Design review: a minibinder for an ATP-cone domain

The target is an ATP-cone domain-containing protein from an Oscillospiraceae bacterium, and the sequence shown may be just one domain of it.

Target sequence: MRIIKRSGQNEKFSLNKLRLSVTYASDRSGKPLNKGDLDVVVSEIMQIIGNRDSIKSVHIKMITAGVLYVLGFREISKQYSDFKV

Starting binder, 93 residues: SEEEEEEEEEILYEIILKFLQHFSYDELQALYNLLKNMNLNSKAFRKLLKIIRKLIKEEGKEELEKEKKEPEFKEDDDWIIEAFAKFIKRALQ

The predicted pose of the binder on its target:
Amino acid sequence: MRIIKRSGQNEKFSLNKLRLSVTYASDRSGKPLNKGDLDVVVSEIMQIIGNRDSIKSVHIKMITAGVLYVLGFREISKQYSDFKV
Amino acid sequence: SEEEEEEEEEILYEIILKFLQHFSYDELQALYNLLKNMNLNSKAFRKLLKIIRKLIKEEGKEELEKEKKEPEFKEDDDWIIEAFAKFIKRALQ
């Protein structure tokens, strides 16, 4: 799967990069995710993305912030949005 | 508990606004219509609709935004805008 950036540039999707971005926001939040919660968050994001061939960078970020918020990790969602968006 | 609800709504609005700043005029219109048609009748929902309408007016005044709008397939816009609207609905319920 390819990520289409705002510049129009194209890069390969990295599950590790997604996990690191969520971990960064989590560490800033004061109530960091444990490994199990991180796995659940990432799993929910991937279920929404599905098997698409490409996705815009801003859309991955919207899905990530949305999943974090609705699963109850509201401060992490805010930190993620402040940093990534 | 009332104070906690107001803080949660403020966090939600901040997050929503950050993403809306990246929406094109057409995407804002699509989101507005989807949310309006959900017929949610909360104070928070009506406030959100007012915010989106204000952004639509600002985008219309800045015609440069139409020229900078990225060409996008309607299918891509439909699925992600619907997903975002569903997240908003869950967050406000």

The site is mostly helical. A nonpolar patch including target Met62, Ile63, Tyr69 and Val70 is bordered by His59 and the charged Arg6, Arg74, Lys78 and Asp82. The binder meets it mainly through its first and fourth helices.

All structures here are computed, and each effect on binding is a model's judgment of the interface, not a measurement. Every variant is built on, and compared with, the incumbent, the best design so far. Substitutions are always in the binder.

Variant 1. If I80L were made, binding would probably be severely compromised. Binder Ile80, on the fourth helix, rests against target His59, Met62 and Ile63; with leucine, the binder cannot be placed reliably. The two side chains are equal in size, so the position of the branch likely matters. The starting design remains the incumbent.

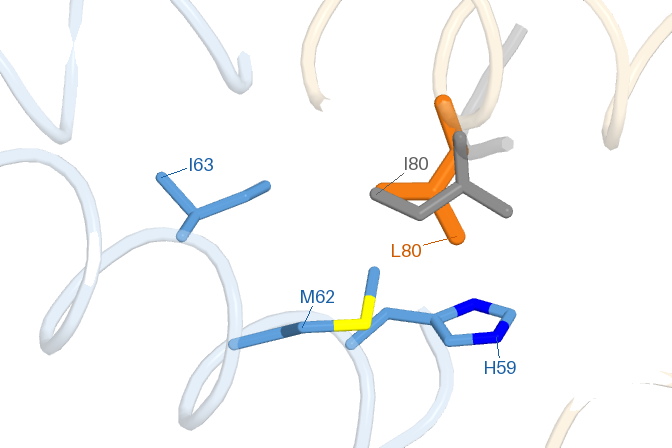
I80L beside target His59, Met62 and Ile63, with the old side chain gray, the new one orange and target residues blue. Only one of the repeated predictions is pictured each time, with dashes for its possible hydrogen bonds; the discussion ignores those that don't recur across predictions.

Variant 2. The H22D mutant should bind more tightly, and it becomes the incumbent. Binder His22, on the first helix, hydrogen-bonds to target Arg6 and touches Val58, whereas aspartate holds no lasting contact. Binder Phe19 also trades target Val85 for Ser81. These contacts do not explain the gain, though a negative charge near Arg6 may help.

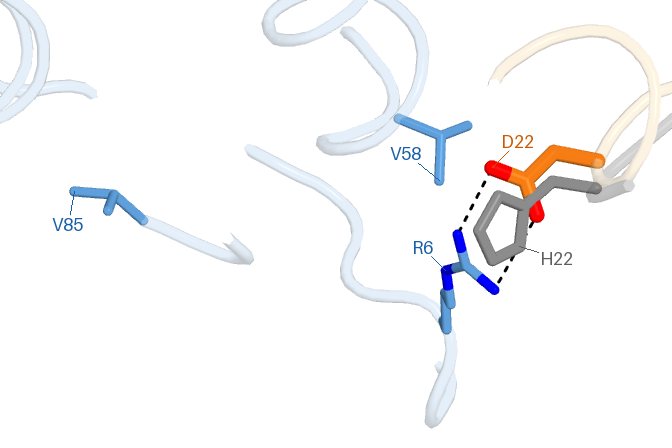
H22D with target Arg6, Val58 and Val85.

Variant 3. Consider E27D: predicted binding is about unchanged. Neither acid at this second-helix position engages the target consistently, which fits the neutral result. The incumbent keeps Glu27.

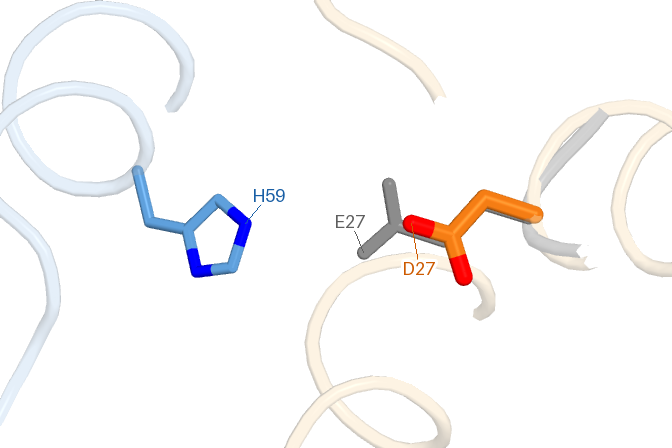
E27D with target His59.

Variant 4. With E70P and I80L, binding would probably be far weaker. Binder Glu70 lies in a loop without stable target contact, while Ile80 meets target His59 and Ile63. No dependable complex emerges, and both substitutions are dropped. I80L is damaging alone, so little can be learned about the proline.

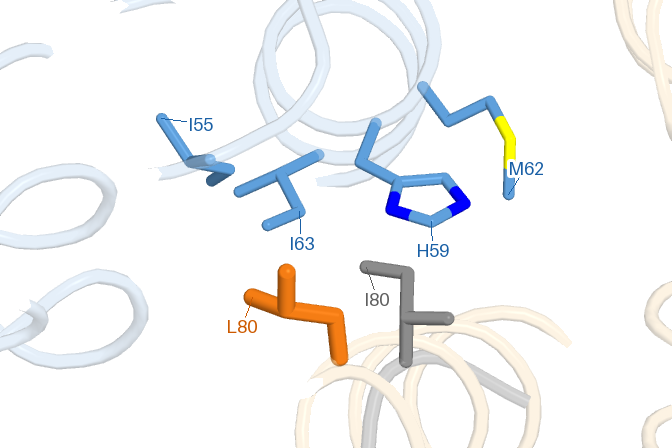
I80L with target Ile55, His59, Met62 and Ile63.

Variant 5. The I15P, D22Q, F84W mutant should bind far less well and is discarded. Binder Ile15 nestles among target Tyr69, Ser77, Lys78 and Ser81, and Phe84 lies against Met62; the variant's placement is uncertain. Proline could disrupt the first helix, tryptophan could crowd the fourth, and glutamine removes a charge, but their effects cannot be separated.

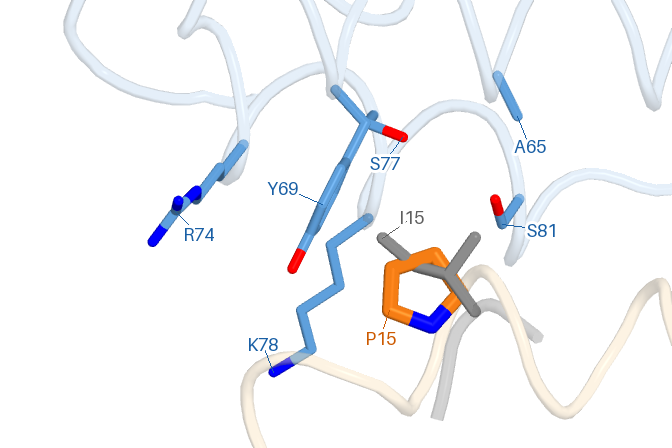
I15P with target Tyr69, Ser77, Lys78 and Ser81.

Variant 6. Take D22R, W79F and F84L: together they hurt predicted binding. Binder Trp79 covers target Arg52, Ile55 and Ile63, and Phe84 touches Met62. Both shrink, while position 22 turns positive near target Arg6. Lost packing or repulsion could explain why no clear pose results. The incumbent stands.

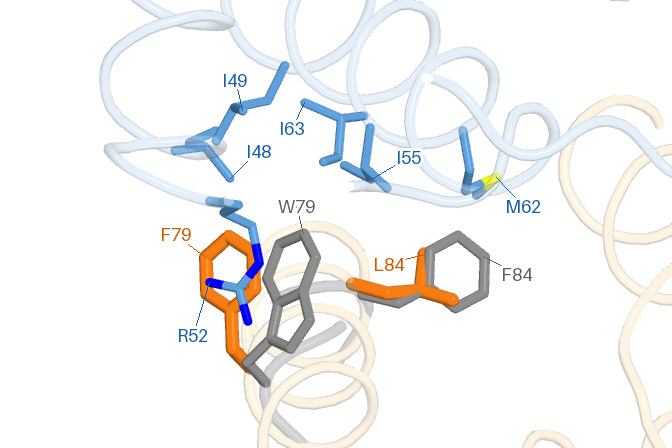
W79F and F84L with target Arg52, Ile55, Met62 and Ile63.

Variant 7. If I15S, F19Q and W79D were made, binding would probably weaken. Binder Phe19 spans target Lys61, Met62, Ala65 and Ser81, and it turns polar along with the contact residues Ile15 and Trp79. The model cannot settle on a complex, perhaps because so much nonpolar surface goes at once. None is kept.

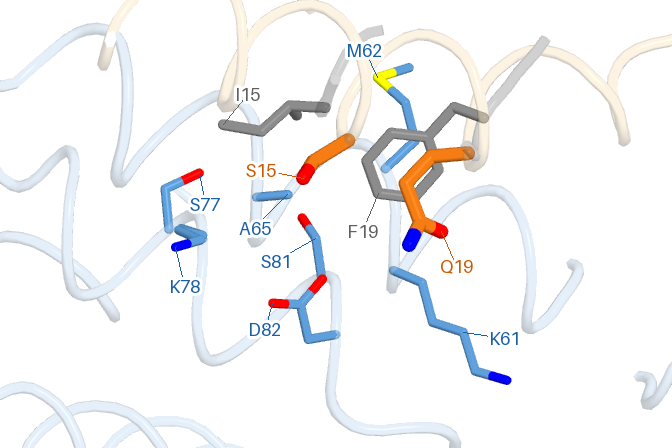
F19Q and I15S with target Lys61, Met62, Ala65, Ser77, Lys78 and Ser81.

Variant 8. The I11V, D22R, R90K mutant should bind less tightly and is set aside. Binder Ile11 only grazes target Tyr69, Arg74 and Lys78, and Arg90 leans on Val70. The new contacts cannot be trusted. With the other substitutions conservative, the charge reversal near target Arg6 is a plausible but untested cause.

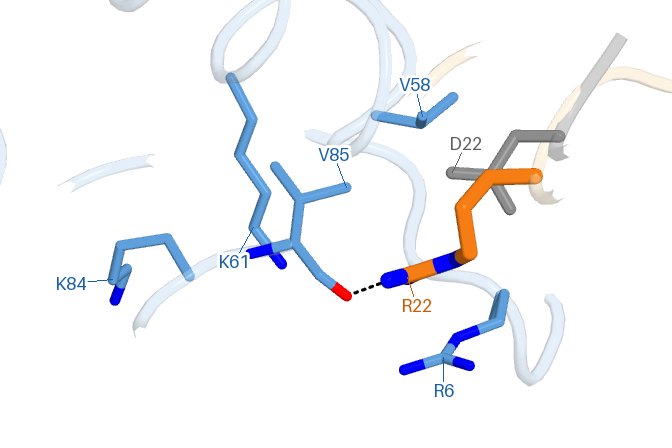
D22R with target Arg6, Val58 and Lys61.

Variant 9. Consider F19G with F87H: predicted binding falls sharply. Glycine removes binder Phe19's side chain and may loosen its helix, while histidine puts a polar ring where Phe87 covers target Gly66, Tyr69 and Val70. Either could account for the ill-defined complex. The incumbent is retained.

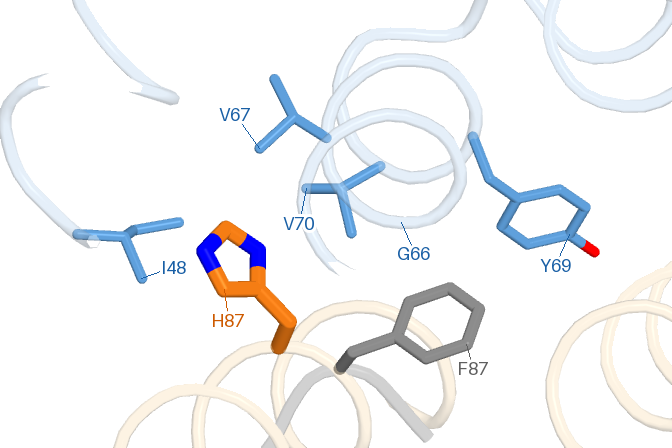
F87H with target Gly66, Tyr69 and Val70.

Variant 10. With E14A, I15T and E27L, binding would probably be much poorer. Alanine cannot form binder Glu14's salt bridge to target Lys78, and threonine offers less nonpolar surface than Ile15 beside target Tyr69. Binder Glu27 has no persistent contact to lose here. The binder finds no reliable position, and the set is dropped.

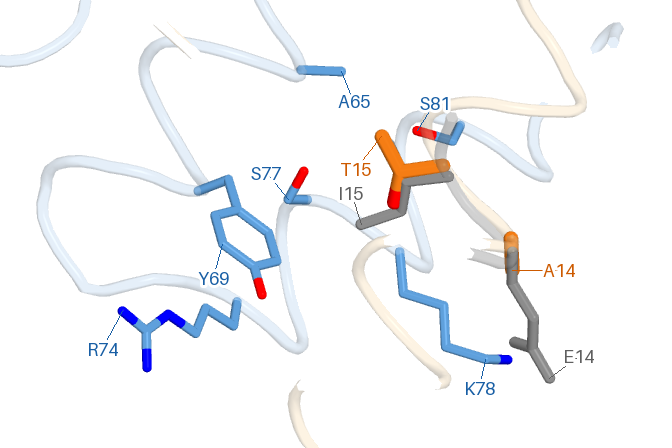
I15T and E14A with target Tyr69, Ser77, Lys78 and Ser81.

Variant 11. The L12Y, D22E mutant should bind far more weakly and is not kept. Binder Leu12 sits against target Tyr69, where a bulky ring may not fit. Glutamate preserves the charge at position 22 but extends its reach. The pose is too uncertain to tell which matters.

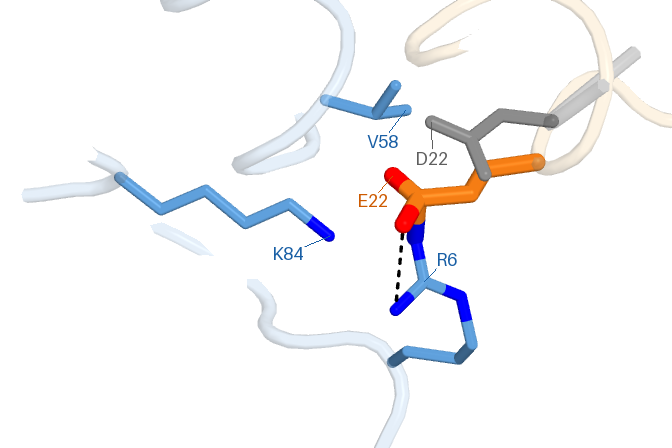
D22E with target Arg6 and Val58.

Variant 12. Take L12Y, F84M and R90Y: they badly hurt predicted binding. The original side chains meet target Tyr69, Met62 and Val70, respectively, and the variant gives no credible arrangement. L12Y recurs from variant 11, which raises suspicion without isolating it. The incumbent holds.

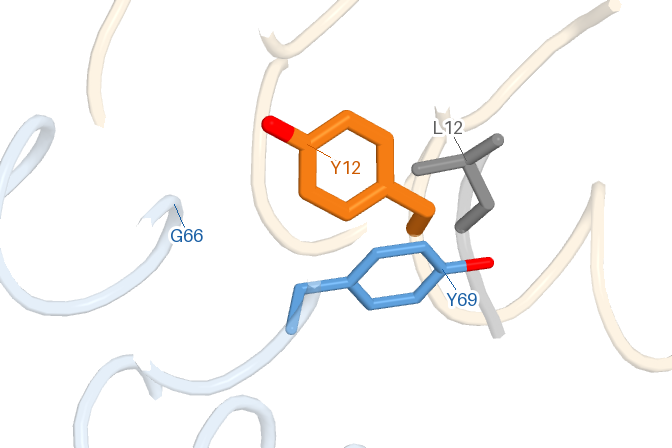
L12Y with target Gly66 and Tyr69.

Variant 13. If F84H were made, binding would probably improve. Binder Phe84 touches only target Met62; histidine keeps that contact, reaches Ile63, and both contacts and hydrogen-bonds to His59. Elsewhere, binder Ile16 gains target Met62, and Phe19 and Asp22 gain Val58, while Trp79 and Ile80 lose Ile63 and Trp79 also loses Ile55. A compact polar ring seems to suit this edge of the nonpolar patch. This is the new incumbent.

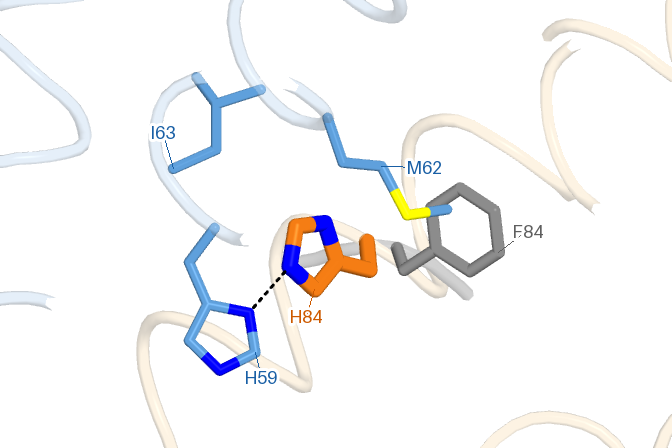
F84H with target His59, Met62 and Ile63.

Variant 14. The H84Y mutant should bind much less tightly. Tyrosine retains only target Met62, giving up the His59 hydrogen bond. Binder Trp79 and Ile80 recover target Ile63, but Ile16 leaves Met62, and Phe19 and Phe23 leave Val58. The longer ring apparently cannot place its polar group as histidine does. His84 stays.

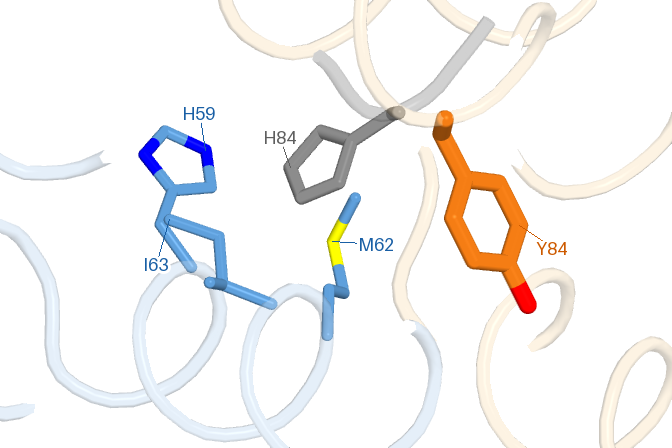
H84Y with target His59, Met62 and Ile63.

Variant 15. Consider F19N with R90N: the pair helps predicted binding and is carried forward. Binder Asn19 gives up target Val58 and Ala65, keeps Lys61 and Met62, and hydrogen-bonds to Ser81. Asn90 lets go of target Val70. Binder Phe87 and Ile88 now reach target Met62 as Ile16 leaves it. The hydrogen bond and repacking may outweigh the lost ring, but neither substitution is tested alone.

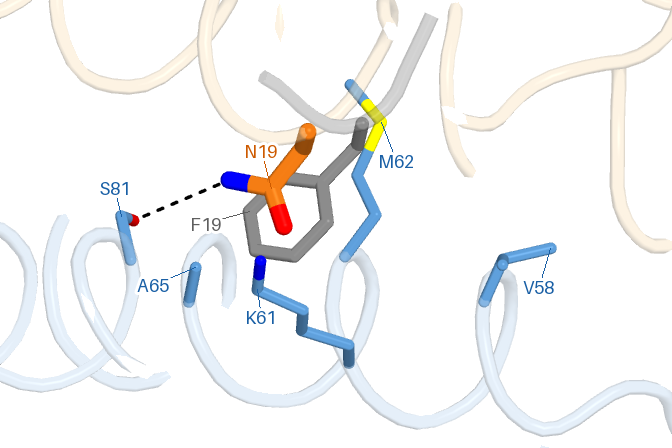
F19N with target Val58, Lys61, Met62, Ala65 and Ser81.

Variant 16. With E8D, I80L and A83T, binding would probably suffer greatly. Binder Glu8 pairs with target Arg74, Ala83 brushes Ile48, and Ile80 now fits among Arg52, Ile55, His59 and Ile63. The variant has no convincing pose and is dropped. Given variant 1, leucine is the likeliest cause.

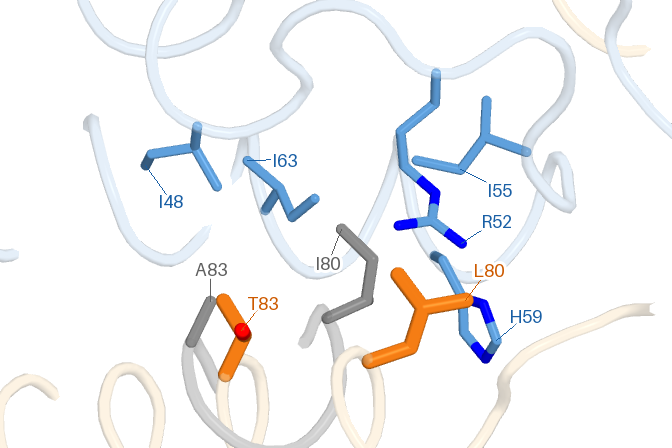
I80L and A83T with target Ile48, Arg52, Ile55, His59 and Ile63.

Variant 17. The I15N, H84I, I88N mutant should bind far less well, leaving the incumbent in place. Isoleucine cannot make binder His84's hydrogen bond to target His59, and asparagines replace nonpolar side chains against target Tyr69 and Met62. Any of these could explain the unresolved placement.

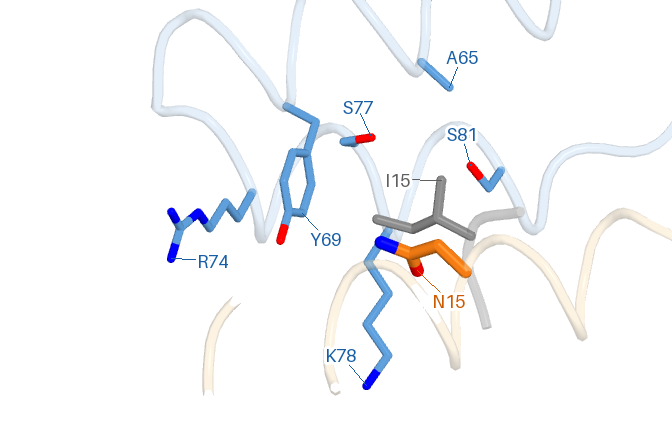
I15N, with the variant laid onto the earlier design's pose, beside target Tyr69, Ser77, Lys78 and Ser81.

Variant 18. Take E5R, E8D and D26T: they improve predicted binding and are kept. Binder Asp8 preserves Glu8's salt bridge to target Arg74, and positions 5 and 26 make no sustained target contact before or after. The binder becomes less negative, but the contacts do not explain the gain.

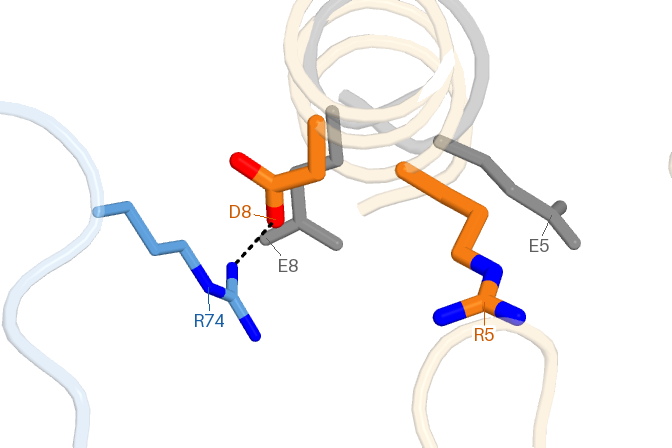
E8D and E5R with target Arg74.

Variant 18 is the best design overall, combining E5R, E8D, F19N, H22D, D26T, F84H and R90N. Its interface is confidently modelled, and it is predicted to bind far better than the starting design.

Final binder: SEEEREEDEEILYEIILKNLQDFSYTELQALYNLLKNMNLNSKAFRKLLKIIRKLIKEEGKEELEKEKKEPEFKEDDDWIIEAHAKFIKNALQ

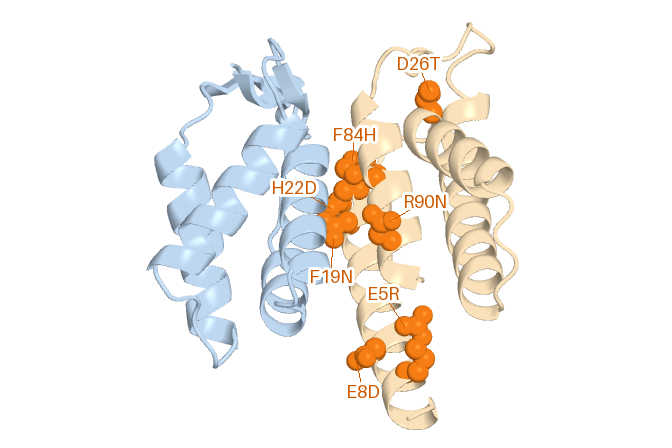
The final complex, with the target pale blue, the binder pale orange and side chains that differ from the start as orange spheres.

The predictions favor a nonpolar center over target Met62 and Tyr69. Binder Leu20, Phe23, Phe87 and Ile88 gather at Met62, and Leu12, Ile15, Phe87 and Ala91 at Tyr69, while Trp79 covers Ile48 and Ile49. The firmest evidence, from single substitutions, favors isoleucine at binder position 80, aspartate at 22, and histidine at 84 to hydrogen-bond with target His59. Position 19 accommodates asparagine, which bonds to target Ser81.

Around the rim, the models favor complementary charges: binder Asp8 with target Arg74, Glu14 with Lys78, and Lys18 with Asp82. In the final complex, binder Asp22 also pairs with target Arg6 and Lys61, and Glu27 with Lys56 while hydrogen-bonding to His59, although neither acid holds a steady contact when first examined.

The predictions argue most clearly against leucine at binder position 80 and tyrosine at 84. They also disfavor tyrosine at 12, proline or polar residues at 15, and arginine at 22, though these appear only alongside other substitutions.